A tryptophan is the most distinctive residue of this site on acylphosphatase from Caldanaerobacter subterraneus subsp. tengcongensis. It lies on a strand between an arginine and a leucine, in a surface that mixes charged, aromatic and aliphatic side chains. The binder is a nanobody. All structures and binding effects described here are computed, and none has been measured.

Target sequence: MKKTVHLRITGHVQGVGLRYSVYQKATSLGITGYAENLYDGSVEVVAEGDEESIKELIHFIKTGLRWARVDNVEERWLEYKGQYKDFRIY

Starting nanobody: EVQLLESGGGEVQPGGSLRLSCAASGFTVSSYFMSWYRQAPGKQREWVSTILYSGRALYAESVKGRFTISRDNAKNTLYLQMSSLRAEDTAVYYCAKEADVTTNPQYLEADYWGQGTLVTVKP

Structure prediction before any mutation:
């Protein structure tokens, strides 16, 4: 089942390679969307793809990032929008 | 007190354009998901577009490529630029503030609405 999910990632998450790590993991899972730094120091991620693949991406964000401190991942699960053809970093 | 005031509706020929505005007060528009919804006579209210924290947006399939949501944070105002308008776009358009993500993580859920502005696309 395909979903669109919005994530807001807070902590020490900018300037530590987080967006690139998310891009690599998302691409390996067939997830499209983007990762973008917000001016308040958080990172916004939009992910579209298979629900289980997105859950795996979220788990990776919470536990698999060695040099970032991820304090919280706010999740908003939406109906699939089909808006992204690849995964990009902004 | 949260208030949302829509404007910019009117009559337009098919293929025409309109820009809707939504002046917000009582909260900062960039701190929340903000959306446009619409309701045609005799139909259920339907989601049109949502602007995210970054300023990037999601669109309903029926309006993708024709409508652009945006905001001006200095004016605390949300916009919907509509182009290539069709008869089926005739509706009252509502600006909405979506509830905090921690309140309802499963889907968009507006907690405040404007009064609406009517858009009529002539046959």
């Amino acid at each position: 089942m395909k979903k669109t999910v919005h994530l807001r990632i807070t902590g020490h998450v900018q300037g530590v390679g987080l967006r690139y790590s998310v891009y690599q993991k998302a691409t390996s899972l067939g997830i499209t969307g983007y990762a973008e730094n917000l001016y308040d120091g958080s990172v916004e991620v939009v992910a579209e793809g298979d629900e289980e693949s997105i859950k795996e991406l979220i788990h990776f964000i919470k536990t698999g990032l060695r040099w970032a401190r991820v304090d919280n991942v706010e999740e908003r699960w939406l109906e699939y929008k089909g808006q992204y053809k690849d995964f990009r970093i902004y | 007190e949260v208030q949302l005031l829509e404007s910019g509706g009117g009559e337009v020929q098919p293929g025409g354009s309109l820009r809707l505005s939504c002046a917000a007060s009582g909260f900062t528009v960039s701190s929340y998901f903000m959306s446009w919804y619409r309701q045609a006579p005799g139909k259920q209210r339907e989601w049109v577009s949502t602007i995210l924290y970054s300023g990037r947006a999601l669109y309903a399939e029926s309006v993708k490529g024709r409508f652009t949501i945006s905001r001006d944070n200095a004016k605390n105002t949300l916009y919907l630029q509509m182009s290539s308008l069709r008869a089926e776009d005739t509706a009252v358009y509502y600006c909405a503030k979506e509830a905090d993500v921690t309140t309802n993580p499963q889907y968009l859920e507006a907690d405040y609405w404007g009064q609406g502005t009517l858009v009529t696309v002539k046959p």

Residues are numbered sequentially along each chain, with no antibody scheme applied. Every substitution is made in the nanobody, on the best design so far, called the parent.

## Design 1

What happens with F to T at position 33, in CDR1, and Y to T at position 59, in CDR2?

Result: The pair is predicted to weaken binding greatly. In the parent, F33 rests against target H6 and R76, and Y59 makes a backbone hydrogen bond to target Q83. The new design cannot be placed reliably. Threonine may be too small and polar to replace the ring at 33, but the two effects cannot be separated. The parent stays.

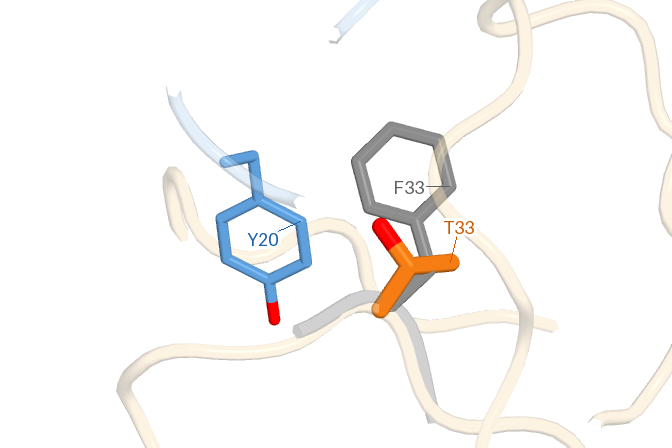
F to T at position 33 near target Y20, with the old binder laid onto the new pose, the old side chain gray, the new one orange and the target blue. Throughout, dashed lines are the polar contacts of just the one model drawn; the text counts only contacts that most of the models share.

## Design 2

How does the binder fare with F to L at position 33 and, in CDR3, V to K at position 101?

Result: It is a poorer predicted binder and is dropped. Leucine keeps the packing against target H6 and R76, whereas lysine only grazes target E74 and R76, where valine sat snugly. That loss, with a positive charge brought near an arginine, is the likelier cause. New contacts, including a hydrogen bond from binder Y53 to target R76, do not compensate.

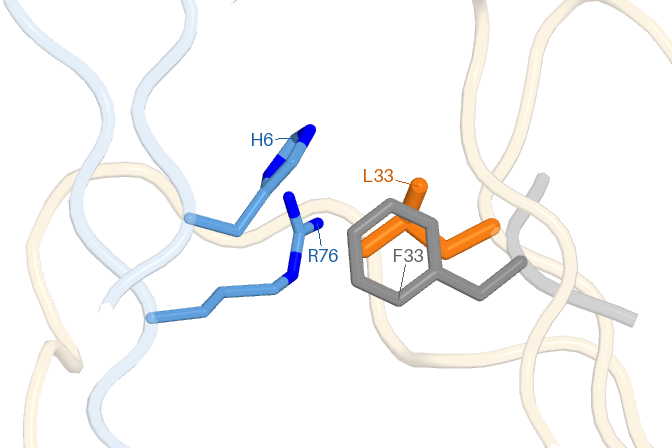
F to L at position 33, with target H6 and R76.

## Design 3

What follows from S to R at position 54, in CDR2, and L to V at position 108, in CDR3?

Result: These are expected to reduce affinity sharply, and neither is kept. The parent's S54 hydrogen bonds to target Y34 and E44, while its L108 lies against target L78. No dependable pose emerges afterward. Arginine probably crowds a space suited to a small hydroxyl group, and the shorter valine may also lose its reach.

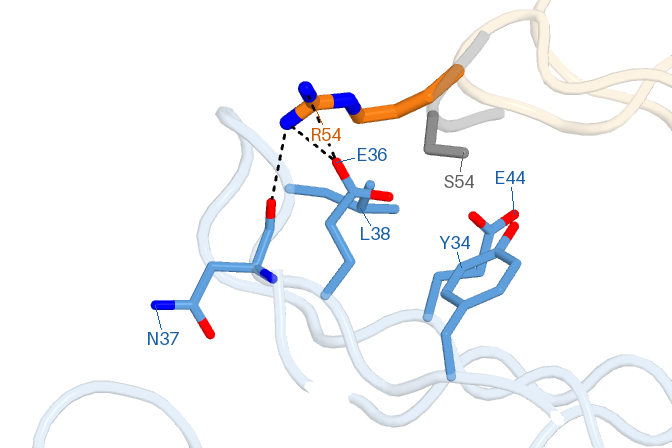
S to R at position 54, among target Y34, E36, L38 and E44.

## Design 4

What about R to H at position 56 with P to D at position 105?

Result: Predicted binding weakens, so the parent stands. Histidine still lies against target Y34 and Y90, but a hydrogen bond replaces arginine's salt bridge to target E36. Binder D105 trades proline's backbone bond to target W77 for bonds to L78 and E79, and packs against W77. It also pairs with target K3, though close to the like charge of E51. Meanwhile, binder V101 loses its hold on target E74 and R76. The losses and repulsion seem to outweigh the gains.

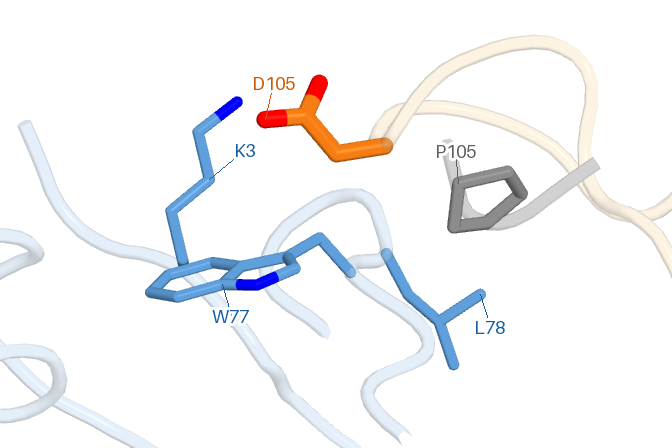
P to D at position 105, with target K3, W77 and L78 and the old binder laid onto the new pose.

## Design 5

What comes of Y to K at position 53 and L to T at position 58, both in CDR2?

Result: This is a far poorer predicted binder, and it is set aside. Binder Y53 had covered target H6, R8 and L38, and binder L58 had leaned on target K81 and Q83. The new placement is too uncertain to interpret. Both substitutions remove nonpolar surface, and lysine may also be repelled by target R8.

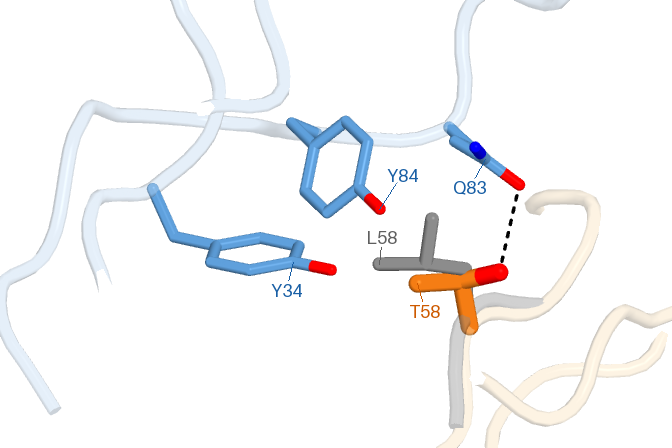
L to T at position 58, with target Y34, Q83 and Y84 and the old binder overlaid on the new pose.

## Design 6

How does CDR3 take N to T at position 104 and P to T at position 105?

Result: The pair is expected to enhance affinity, and this design becomes the parent. Position 104 stays peripheral, brushing target E75 in place of R76. At 105, proline's backbone hydrogen bond with target W77 gives way to threonine packing against that tryptophan. Removing proline may let the loop settle along the target strand, though neither substitution is tested alone.

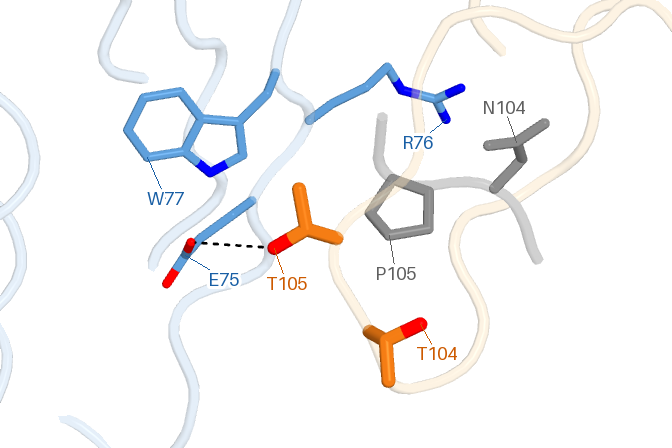
N to T at position 104 and P to T at position 105, beside target E75, R76 and W77.

## Design 7

What if F to L at position 33 is paired with Y to F at position 53?

Result: Binding is predicted to strengthen slightly, and both carry forward. Binder L33 still meets target H6 and R76. Binder F53 retains the packing with target H6, R8 and L38 and the backbone hydrogen bond to E44, so the tyrosine hydroxyl appears dispensable. The unchanged contacts do not explain the gain.

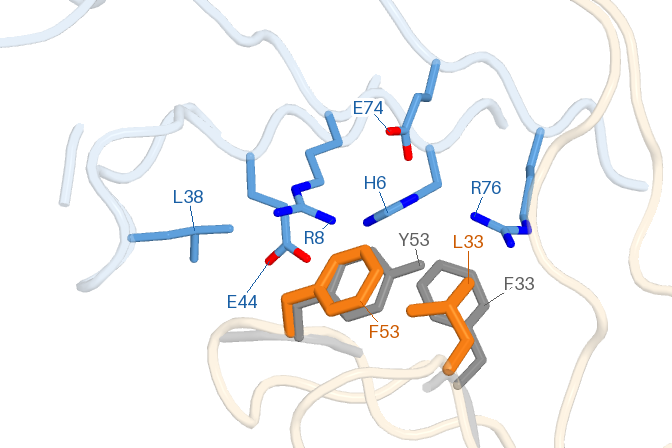
F to L at position 33 and Y to F at position 53, with target H6, R8, L38, E44 and R76.

## Design 8

What does D to A at position 100, in CDR3, do alone?

Result: It gives a slightly better predicted binder, which becomes the parent. Both aspartate and alanine make only glancing contact with target R76, so no salt bridge is sacrificed. The benefit belongs to this substitution, although the contacts offer no clear reason for it.

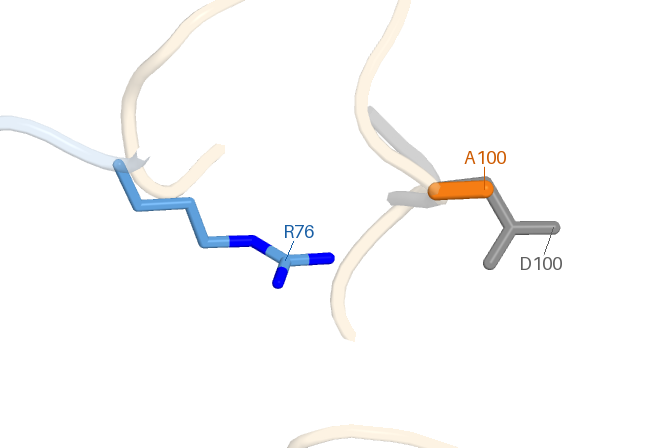
D to A at position 100, near target R76.

## Design 9

What is the effect of L to F at position 52, in CDR2, with T to G at position 103, in CDR3?

Result: Predicted affinity is essentially unchanged, and the parent is retained. Phenylalanine keeps leucine's contact with target H6 and also reaches V46, while position 103 has no lasting target contact either way. Binder L58 gains packing with target K81, Q83 and Y84, but binder K64 loses its hydrogen bond to the K81 backbone. These changes may cancel.

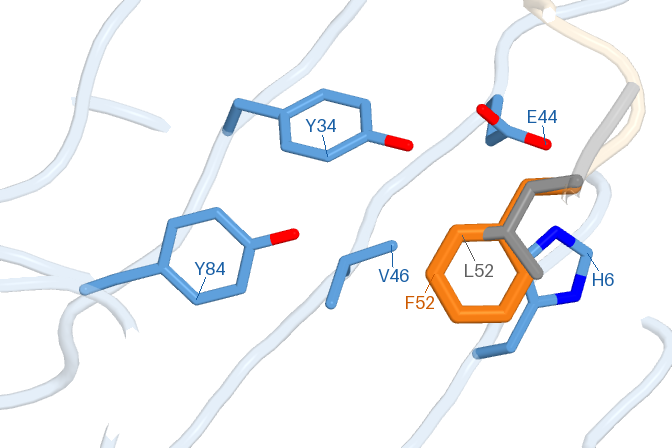
L to F at position 52, with target H6, Y34, V46 and Y84.

## Design 10

How do Y to H at position 59 and V to Y at position 101 compare with the parent?

Result: They are expected to reduce affinity and are discarded. Histidine preserves the backbone bond to target Q83, but tyrosine merely skims target E75 and R76, giving up valine's fit against E74 and R76. The pose shifts, parting binder L52 from target H6 and breaking the backbone bond between binder Q106 and target W77. The ring may be too bulky for position 101.

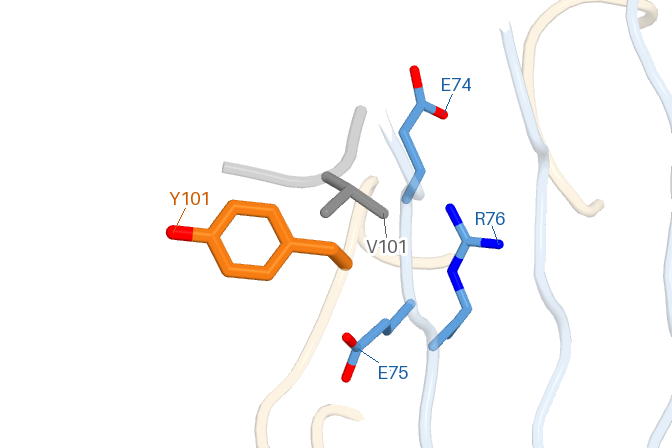
V to Y at position 101, beside target E74, E75 and R76.

## Design 11

Where do S to L at position 54 and Q to T at position 106 lead?

Result: Predicted binding is much weaker, leaving the parent in place. Binder S54 had hydrogen bonded to target Y34 and E44 and touched E36, and binder Q106 had paired backbones with target W77. The variant has no trustworthy pose. Like arginine, leucine is larger than serine and lacks its hydroxyl, which suggests a tight polar site, though both came with a second substitution.

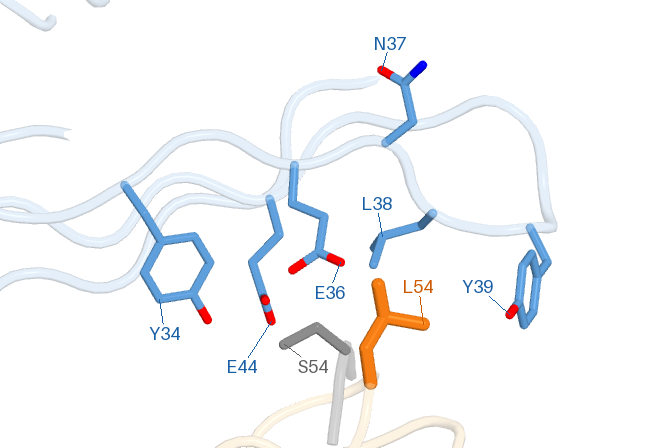
S to L at position 54, among target Y34, E36, L38 and E44.

## Design 12

What happens on combining L to E at position 33 with A to N at position 57?

Result: The design is a much poorer predicted binder and goes no further. In the parent, L33 sits against target H6 and R76, and A57 makes a backbone hydrogen bond to target Q83. The new contacts cannot be assigned with confidence. Despite the nearby arginine, position 33 may need nonpolar packing more than a negative charge. Asparagine could also crowd position 57.

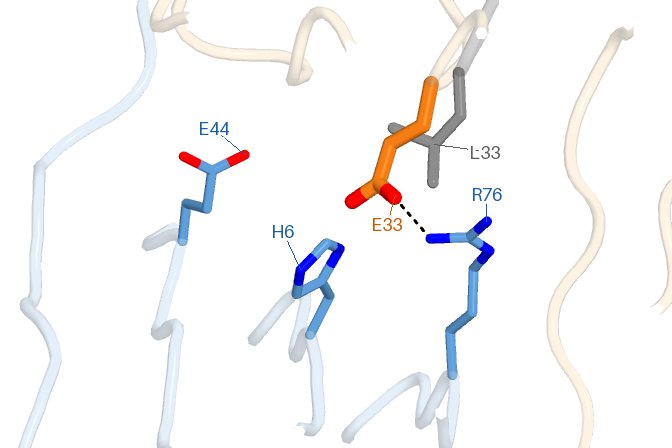
L to E at position 33, with target H6, E44 and R76.

## Design 13

How does L to F at position 52 fare alongside Q to Y at position 106?

Result: The combination is predicted to weaken binding and is not adopted. Binder F52 again adds target V46, with the same changes at binder L58 and K64 as in design 9. Tyrosine packs against target W77 but forfeits the backbone bond to it, and binder V101 comes away from target E74 and R76. This disturbance of CDR3 is the probable cost.

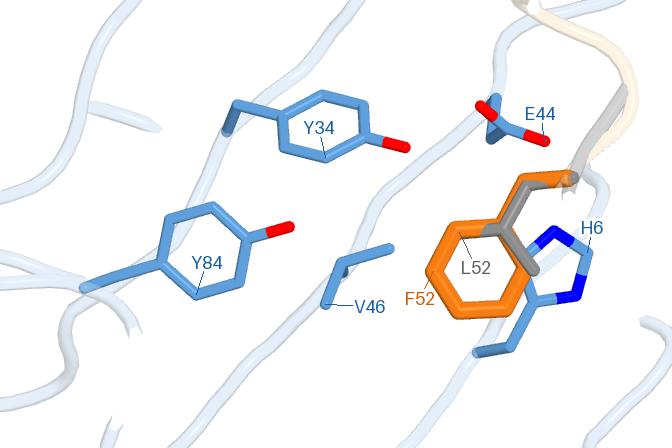
L to F at position 52, shown with target H6, E44 and V46.

## Design 14

What does L to F at position 52 give together with A to G at position 57?

Result: The pair is expected to enhance affinity slightly, and both are kept. Binder F52 spans target H6 and V46, and glycine maintains alanine's backbone bond to target Q83. Binder L58 gains packing with target K81 and Q83, while binder K64 loses its bond to K81. Glycine may help CDR2 accommodate the larger ring, but its contribution is not isolated.

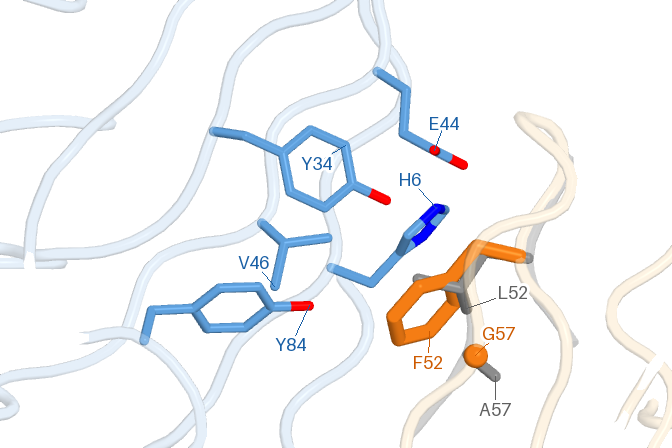
L to F at position 52 and A to G at position 57, with target H6, Y34, V46 and Y84.

## What does this target want from a binder?

Design 14 is the best overall, a far better predicted binder than the start, with a confidently modelled interface.

Final nanobody: EVQLLESGGGEVQPGGSLRLSCAASGFTVSSYLMSWYRQAPGKQREWVSTIFFSGRGLYAESVKGRFTISRDNAKNTLYLQMSSLRAEDTAVYYCAKEAAVTTTTQYLEADYWGQGTLVTVKP

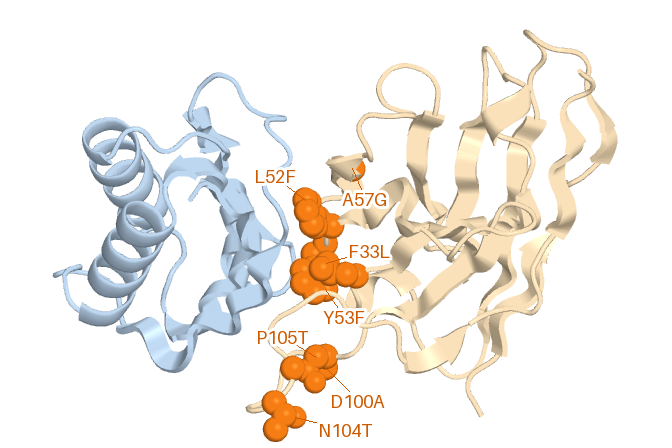
The final complex, with the target pale blue, the binder pale orange and side chains that differ from the start as orange spheres.

The predictions favor nonpolar side chains over the target's strands: leucine or phenylalanine at binder position 33 against target R76, and at 52 against H6, with an aromatic ring at 53 across H6, R8 and L38. Beside these, they favor keeping binder S54 for its hydrogen bonds to target Y34 and E44, and binder R56 for its salt bridge to E36. A small residue at 57 and leucine at 58 suit the target loop around K81 and Q83.

In CDR3, the models prefer alanine at 100, compact valine at 101 against target E74 and R76, and the threonine pair at 104 and 105. They also favor preserving the backbone bond from binder Q106 to target W77, with binder Y107 and L108 resting on target W77 and L78.

The choices to avoid, as predicted, are polar residues at binder position 33, bulk at 54, long or large side chains at 101, and changes that strip packing from 53 and 58. Each of these cautions is inferred from paired substitutions.